User: I have two sequences to work from, and I'd like to learn what makes a binder better here. The first is the target, a head decoration protein from Pseudomonadota.
Target: MPNVITESRRTAEFLISEANGHRSREEVTVTGGAYTPGTVLGRVTTSGKHTIHDPTAEDGSETAVAVLHAVVDASDGDRRATIIARDAEVNGLALSWFDGATDPQKAAGVADLAAVGIIVR
The second is the starting binder, a nanobody.
Starting design: QVQLQESGGGLVQPGGSLRLSCIASGRTSSIDLIGWFRQVPGKERTFVSGIMGTNDSTYYVNSVKGRFTISRDRAKNTVYLQMNSLKPEDTAVYYCAAFIFSEYRYYWGQGTQVTVSS

This is the structural model for those sequences.
């Protein structure tokens, strides 16, 4: 069970279950900002890099593909980070969405995640 | 409260087709995503396909793209899954599911068996 912390979310606090042997996880390059565990991520088509899932984007990141496993600060340059990319159940209340995303946009993100095997509940 | 009732399951040979239907009732205007999951005995339910309540955008797991088509009839509060080119690995109980974002909750039907076998 995740430990309660008073100031910030812990690594993988959002994660309810995942495939055996951490097969749900990948190491990827994250770009474009500082993100917390539970941040919903998209993938930029041209670079293959992961960034915040912005439902208004036109670069591929408008499709949610993953959830960030641990804190990463890629605001000053790209960083390697662990993501949950498949075959997992995640706590919807612990997810972080693009600032200003509407409920329909977040629901579309939930559907995107379901299509890669990440079930929000 | 959302209630879901599936129909259309059955036995079909490989390469065959079935059409599943799901009738929704209750707070249907609150449904953000409606579609299907499937479950093989001993395994977790997995997503198959869904359609957004607001704009009819469609979603499919890769293993069914090109073979399954989701659609809806809003007047009848019914969602359909047309399943073509069926394979033995499509054998499962298919559950209609409706997701309400404000509740972070899926509502489920009772399931309909699909068996693809010679």
């Amino acid at each position: 069970m995740p430990n309660v912390i008073t100031e910030s979310r812990r690594t993988a606090e959002f994660l309810i279950s995942e495939a055996n042997g951490h097969r749900s996880r990948e190491e990827v390059t994250v770009t474009g900002g500082a993100y917390t565990p539970g941040t919903v991520l998209g993938r930029v088509t041209t670079s293959g890099k992961h960034t915040i899932h912005d439902p208004t984007a036109e670069d591929g990141s408008e499709t949610a593909v993953a959830v960030l496993h641990a804190v990463v600060d890629a605001s000053d340059g790209d960083r390697r980070a662990t993501i949950i990319a498949r075959d997992a159940e995640v706590n919807g209340l612990a997810l972080s969405w693009f600032d200003g995303a509407t409920d329909p946009q977040k629901a579309a993100g939930v559907a995107d995640l379901a299509a890669v095997g990440i079930i929000v509940r | 409260q959302v209630q879901l009732q599936e129909s259309g399951g059955g036995l079909v040979q490989p390469g065959g087709s079935l059409r599943l239907s799901c009738i929704a009732s209750g707070r249907t205007s609150s449904i953000d995503l409606i579609g299907w999951f499937r479950q093989v005995p001993g395994k977790e339910r997995t997503f198959v396909s869904g359609i957004m309540g607001t704009n009819d955008s469609t979603y499919y797991v890769n293993s069914v793209k090109g073979r399954f088509t989701i659609s809806r009839d809003r007047a009848k509060n019914t969602v359909y899954l047309q399943m073509n080119s069926l394979k033995p690995e499509d054998t499962a109980v298919y559950y209609c599911a409706a997701f309400i974002f404000s509740e972070y909750r899926y509502y489920w039907g009772q399931g309909t068996q699909v068996t693809v076998s010679s």
Where do they meet?

Reply: The binder sits mainly on a helical stretch of the target, from Asp103 to Ala115. This surface is rich in small nonpolar residues: Ala107, Ala108, Val110, Ala111, Ala114. Around it lie the target's Gly92 and Leu93, the loop residue Trp97, and the strand residues Ile119 and Val120. The binder covers it with all three CDR loops and some framework. Numbers simply count along each chain. The structures and the outcomes we'll discuss all come from a prediction model; nothing has been measured in an assay.

User: Start with Y106W, in CDR3. What does Tyr106 do?

Reply: The binder's Tyr106 rests only loosely near the target's Val110, Ala114, Ile119 and Val120. The swap is predicted to weaken binding, so the starting sequence remains the working design. Trp106 packs against Ala107 and Ala111 and hydrogen-bonds to the backbone of Ala107, but the whole binder is also posed differently. That shift makes it hard to blame the side chain alone.

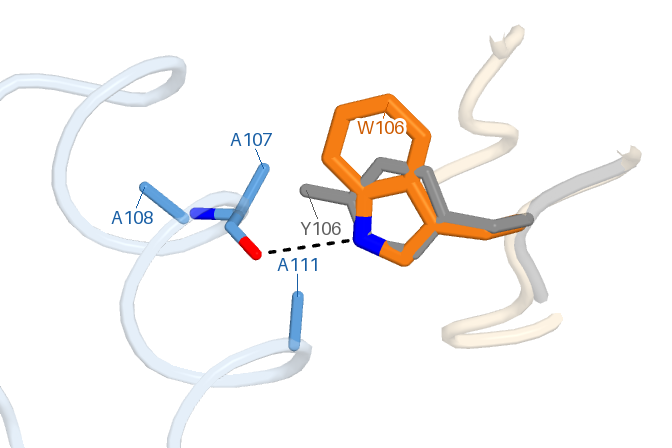
Y106W near the target's Ala107, Ala108 and Ala111, with the old side chain in gray, the new one in orange and the target's residues in blue. These views use one predicted model apiece and draw its polar contacts as dashes; the text counts only contacts that most of the models share.

User: Next, L33R in CDR1.

Reply: The binder's Leu33 packs against the target's Ala111. Predicted binding is far weaker with arginine, and the working design is unchanged. The model finds no placement it trusts, so there are no new contacts to read. A likely reason is that a long, charged side chain suits this nonpolar patch poorly.

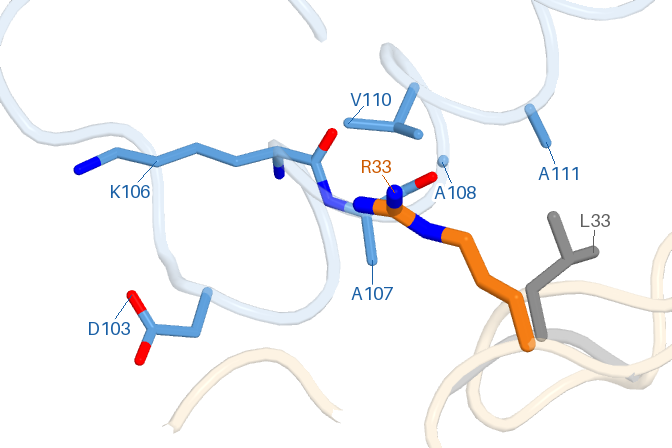
L33R laid onto the earlier pose, near the target's Ala107, Ala108, Val110 and Ala111.

User: What about F99S, in CDR3?

Reply: Phe99 sits against the target's Val110. Serine there is strongly disfavored by the calculation, and the swap is dropped. The predicted complex loses its definition. Serine is small and polar, so it probably can't replace the nonpolar surface that phenylalanine offers Val110.

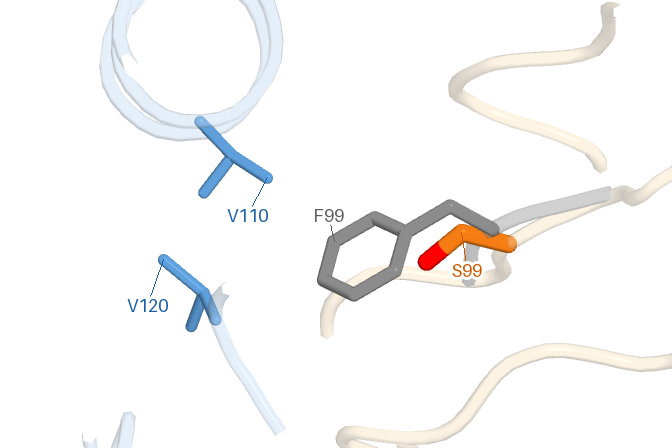
F99S laid onto the earlier pose, near the target's Val110 and Val120.

User: Two positions along in the same loop, F101Q?

Reply: Phe101 has a broad footprint, touching the target's Asp103, Lys106, Ala107 and Val110. Glutamine is predicted to destabilize the complex badly, so Phe101 stays. No reliable pose comes back. Glutamine has some length but is polar, which may cost it the nonpolar contact with Ala107 and Val110.

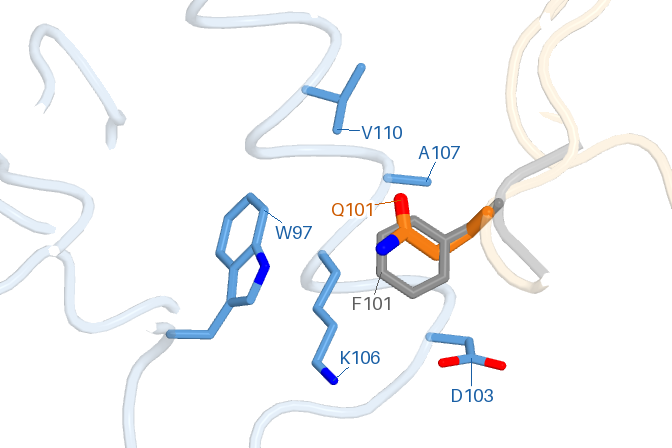
F101Q near the target's Trp97, Asp103, Lys106, Ala107 and Val110.

User: Back to position 106, with Y106L this time.

Reply: Here again the old residue is the loosely placed tyrosine, close to the target's Val110, Ala114, Ile119 and Val120. The swap is predicted to diminish binding severely, and the working design keeps Tyr106. The model can't settle on an arrangement. Leucine is nonpolar, as the neighboring residues are, so greasiness alone seems not to be enough; the lost aromatic ring may matter.

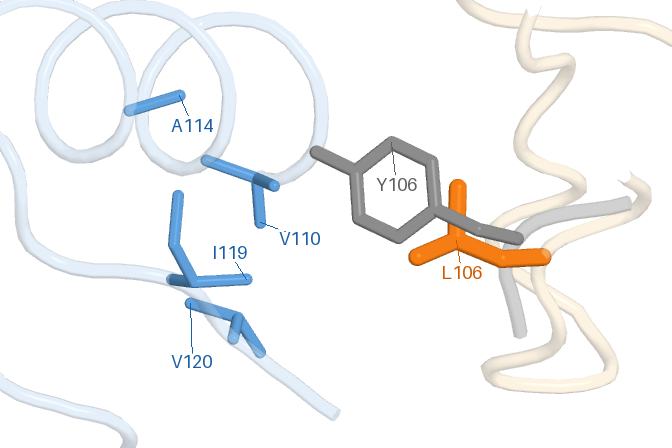
Y106L laid onto the earlier pose, near the target's Val110, Ala114, Ile119 and Val120.

User: And F99V, which keeps position 99 nonpolar?

Reply: Phe99 is the residue resting on the target's Val110. Even so, valine is predicted to weaken binding greatly, and it isn't kept. The interface can't be placed with confidence. Since valine is nonpolar too, its smaller size is the likelier problem.

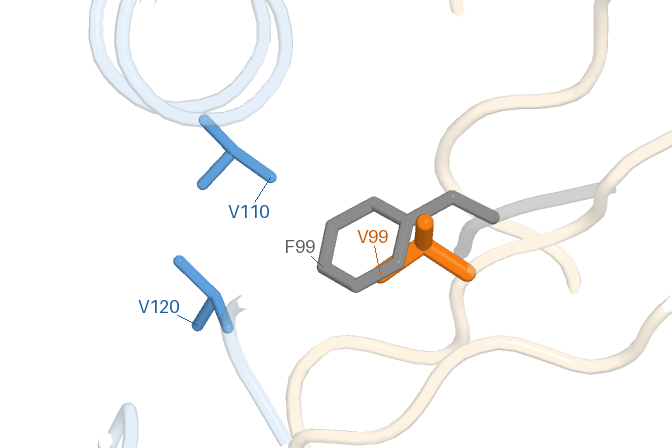
F99V near the target's Val110 and Val120.

User: Now a pair, Y59D + Y106I.

Reply: Tyr59, in CDR2, packs against the target's Ala111 and Asp112, while Tyr106 has only its loose contacts. Together the swaps are heavily disfavored by the calculation, and the working design stands. No dependable pose emerges. Aspartate would put a negative charge near the target's own Asp112, a plausible source of repulsion, but the pair doesn't show which swap does the harm.

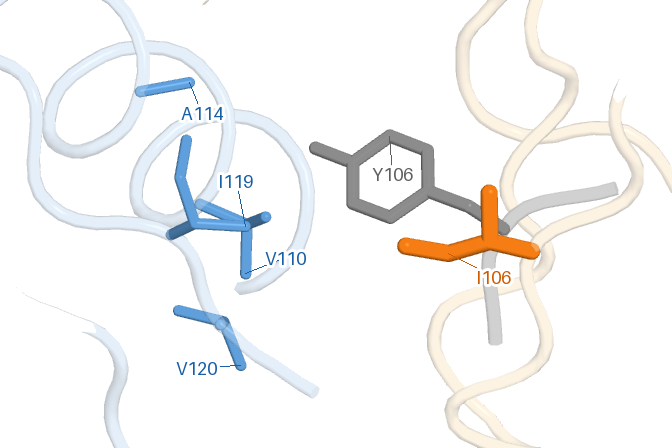
The Y106I half of the pair laid onto the earlier pose, near the target's Val110, Ala114, Ile119 and Val120.

User: Another pair: D32S + F99D.

Reply: Asp32, in CDR1, packs against the target's Ala107, and Phe99 against Val110. Predicted binding is much weaker, so neither swap is carried forward. The model gives no trustworthy complex. A charged aspartate facing Val110 is an unpromising match, though the effect of D32S can't be separated from it.

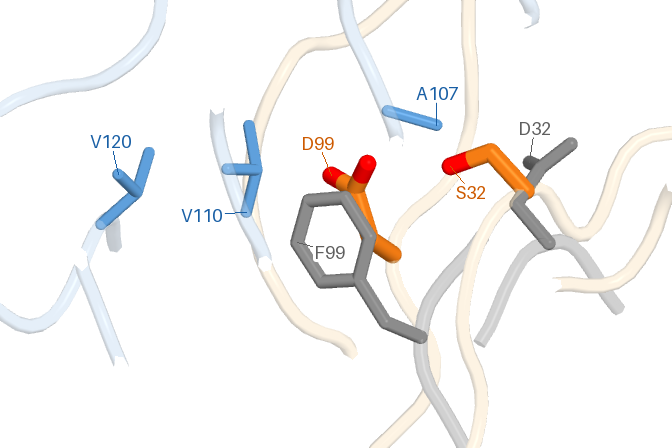
D32S + F99D near the target's Ala107, Val110 and Val120.

User: Try Y59I on its own.

Reply: The binder's Tyr59 lies against the target's Ala111 and Asp112. Isoleucine is predicted to destabilize the complex by a wide margin, and Tyr59 remains. Once more the pose is lost. Isoleucine is nonpolar but has neither the ring nor the hydroxyl, so one or both may be needed beside this mix of alanine and aspartate.

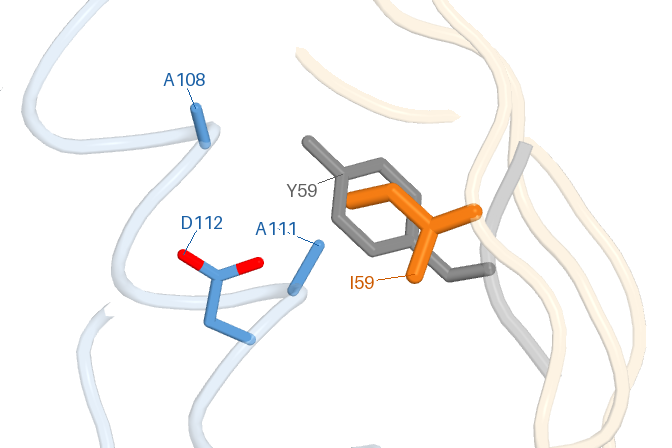
Y59I near the target's Ala108, Ala111 and Asp112.

User: F101P?

Reply: Phe101 is the side chain that spans the target's Asp103, Lys106, Ala107 and Val110. Proline there is predicted to diminish binding sharply, leaving the working design as it was. The predicted interface is too uncertain to interpret. Proline is compact and stiffens the backbone, so it may neither fill the space nor let the loop keep its shape.

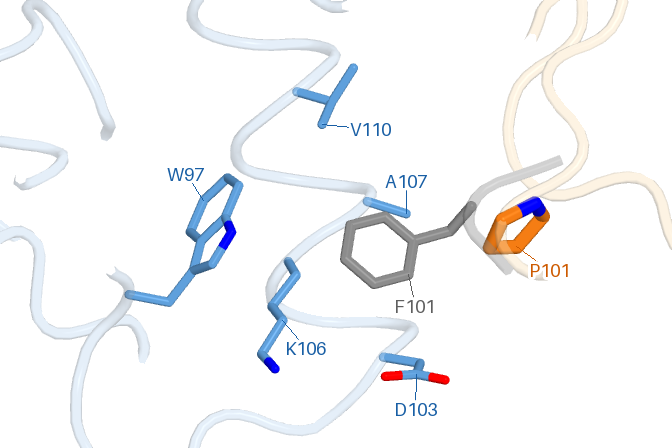
F101P laid onto the earlier pose, near the target's Trp97, Asp103, Lys106, Ala107 and Val110.

User: And F101E, with the target's Lys106 close by?

Reply: Phe101 does touch Lys106, along with the target's Asp103, Ala107 and Val110. The calculation strongly disfavors glutamate, so this swap is dropped too. No confident arrangement is found. Attraction to Lys106 is conceivable, but the target's Asp103 is also there to repel a negative charge, and the nonpolar contact would suffer.

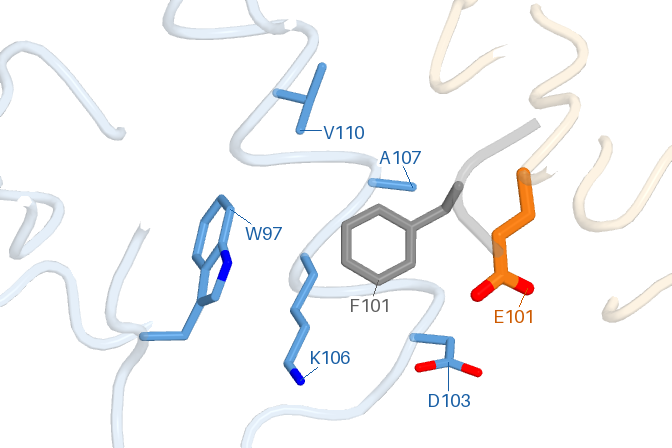
F101E near the target's Trp97, Asp103, Lys106, Ala107 and Val110.

User: Then Y59V + F99S.

Reply: This pair replaces Tyr59, which packs on the target's Ala111 and Asp112, and Phe99, which packs on Val110. Binding is predicted to be far weaker, and the working design holds. The model can't place the binder reliably. Both swaps shrink an aromatic side chain. F99S is already strongly disfavored alone, so the pair says little about Y59V.

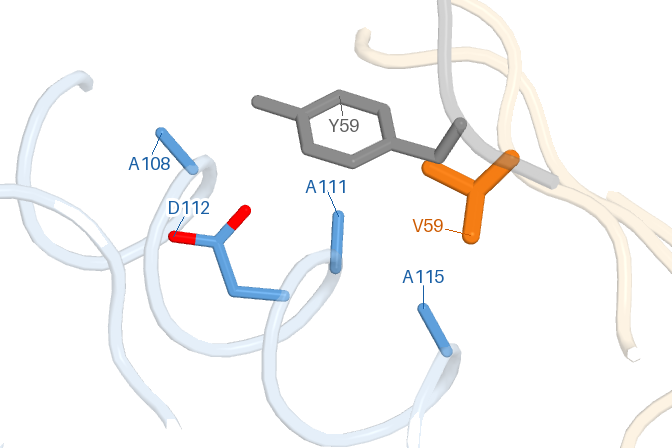
The Y59V half of the pair near the target's Ala108, Ala111, Asp112 and Ala115.

User: What of S29F + M52L?

Reply: Ser29, in CDR1, has no steady contact with the target. Met52, in CDR2, packs against the target's Ala107 and Ala108. Together the swaps are predicted to strengthen binding, and both enter the working design. Phe29 still makes no steady contact, Leu52 keeps only Ala108, and the binder's Phe101 lets go of Ala107. The contacts don't explain the gain, and neither swap can claim it.

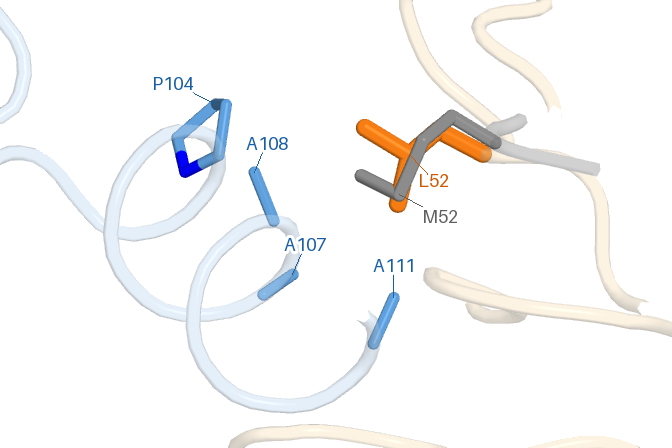
The M52L half of the pair near the target's Pro104, Ala107, Ala108 and Ala111.

User: On that new background, Y104R in CDR3?

Reply: Tyr104 now packs against the target's Gly92, Leu93 and Val120 and hydrogen-bonds to Trp97. Arginine is predicted to weaken binding drastically, so Tyr104 is retained. Arg104 still reaches Gly92 and Leu93 but loses Val120 and the bond to Trp97, while the binder's Phe101 moves onto Trp97. Losing the tyrosine's ring and its hydrogen bond probably costs more than that new contact returns.

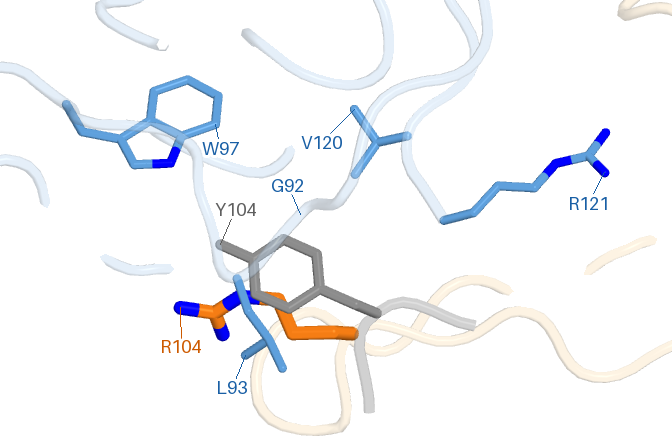
Y104R near the target's Gly92, Leu93, Trp97, Val120 and Arg121.

User: Y106W again, now with Phe29 and Leu52 in place?

Reply: Tyr106 is still only loosely near the target's Val110, Ala114, Ile119 and Val120. This time the swap is predicted to boost binding, and Trp106 joins the working design. It hydrogen-bonds to the backbone of Val120, a firmer link than tyrosine had, which may account for the gain. The same swap was disfavored in the starting sequence, where the binder took another pose, so its value depends on its surroundings.

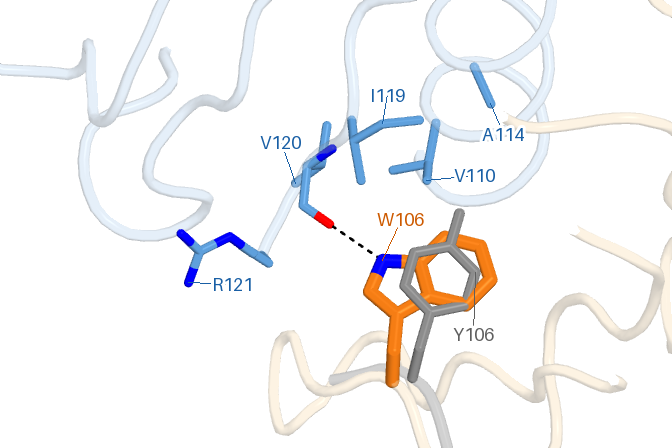
Y106W on the newer background, near the target's Val110, Ala114, Ile119, Val120 and Arg121.

User: Y59S + F99L?

Reply: Tyr59 packs against the target's Ala111 and Asp112, and Phe99 against Val110 and Val120. The pair is predicted to destabilize the complex severely, so both old residues stay. Ser59 hardly reaches Ala111 and Asp112, and Leu99 keeps Val110 but loses Val120. Small, polar serine fills less space than tyrosine, but the two losses come together and can't be apportioned.

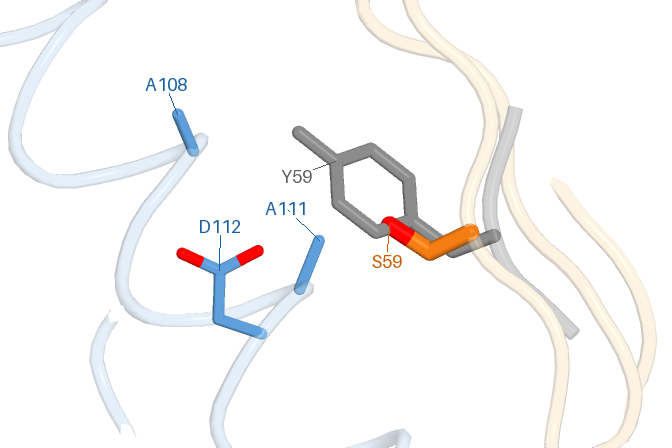
The Y59S half of the pair near the target's Ala108, Ala111 and Asp112.

User: F101L?

Reply: In the working design, Phe101 packs against the target's Asp103, Lys106 and Val110. Leucine is favored by the calculation, and it is carried forward. Leu101 keeps Asp103 and Lys106 but gives up Val110, so the contact list doesn't account for the improvement. It does show that this position can do without an aromatic ring.

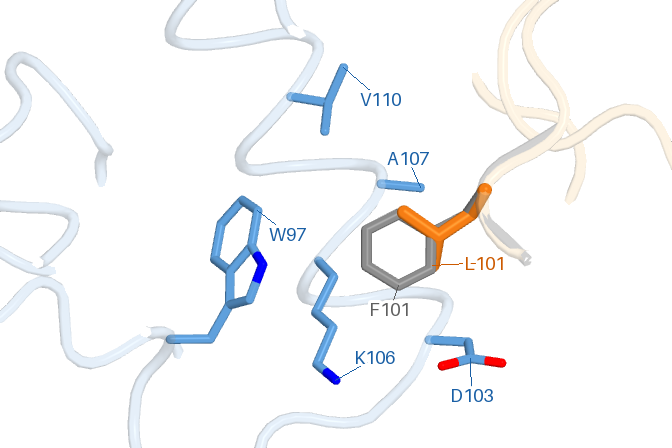
F101L near the target's Trp97, Asp103, Lys106, Ala107 and Val110.

User: F99L + L101I, then?

Reply: Phe99 packs on the target's Val110, and Leu101 on Asp103 and Lys106. Predicted binding is about the same, so the working design isn't replaced. Leu99 keeps Val110, and Ile101 adds Ala107 and Val110. Elsewhere, the binder's Trp106 trades Ile119 for Arg121. All these side chains are nonpolar, which may be why the pair is tolerated, though opposing effects could also cancel.

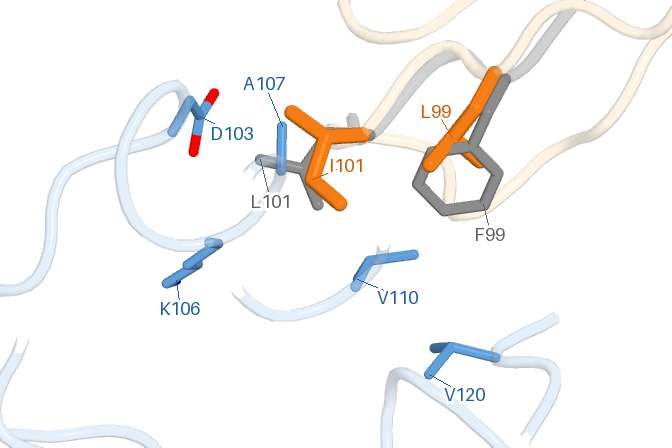
F99L + L101I near the target's Asp103, Lys106, Ala107, Val110 and Val120.

User: And D32R + W106F?

Reply: Asp32 only grazes the target's Ala107, while Trp106 packs on Ile119 and hydrogen-bonds to the backbone of Val120. The pair is predicted to diminish binding greatly, and the working design is kept. No credible pose remains. Phenylalanine can't form the side-chain hydrogen bond that tryptophan makes, but D32R reverses a charge at the same time, so the cause stays open.

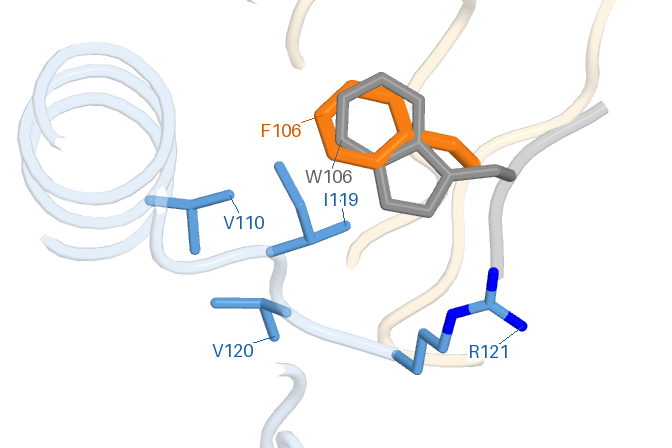
The W106F half of the pair near the target's Val110, Ile119, Val120 and Arg121.

User: So which design comes out best?

Reply: The working design as it now stands: the starting nanobody with S29F, M52L, Y106W and F101L. Its binding is predicted to be far stronger than the starting design's.
Best design: QVQLQESGGGLVQPGGSLRLSCIASGRTFSIDLIGWFRQVPGKERTFVSGILGTNDSTYYVNSVKGRFTISRDRAKNTVYLQMNSLKPEDTAVYYCAAFILSEYRWYWGQGTQVTVSS

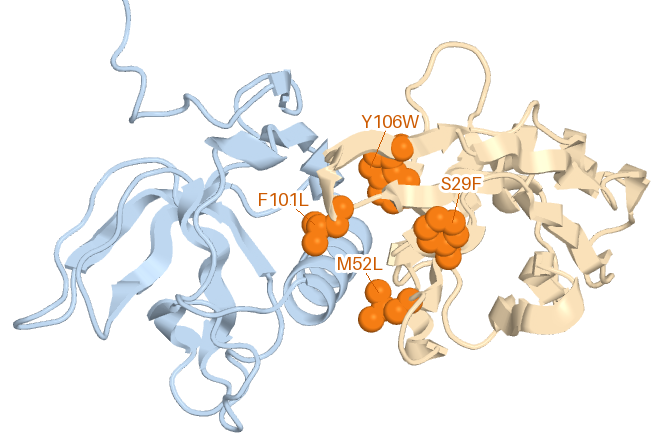
The whole complex, with the target in pale blue, the binder in pale orange and the side chains that differ from the start as orange spheres.

User: What does this target want from a binder?

Reply: The predictions favor a mostly nonpolar surface laid over the target's alanine-rich helices, with aromatic residues at a few particular places. Binder position 33 suits leucine, against Ala111; arginine fares badly. Position 99 needs a sizeable nonpolar side chain against Val110. Phenylalanine serves, and leucine is tolerated in one pair, but valine and serine fail alone, and aspartate fails in a pair.

At position 101, leucine does best beside Asp103 and Lys106, and isoleucine holds up when paired with F99L. Glutamine, glutamate and proline all fail there, though they were tried only in the starting sequence.

Tyrosine is the safest choice at 59, against Ala111 and Asp112. Isoleucine fails alone; aspartate, valine and serine fail only in pairs, so their own costs are less certain. Tyrosine also suits 104, where it meets Gly92, Leu93, Trp97 and Val120, and arginine is a poor substitute.

Position 106 favors tryptophan, reaching Ile119 and the backbone of Val120, but only once the rest of the interface suits it. Leucine fails there, while isoleucine and phenylalanine were tried only alongside other swaps.

Some questions stay open. S29F and M52L help as a pair, with no clear reason in the contacts, and position 32 was never tested alone. The binder's Glu44 also sits near the target's Glu89, a pairing of like charges that no swap addressed. In general, the predictions warn against putting charged or small polar side chains where the binder meets the nonpolar helices, and against assuming that a swap will behave the same way on every background.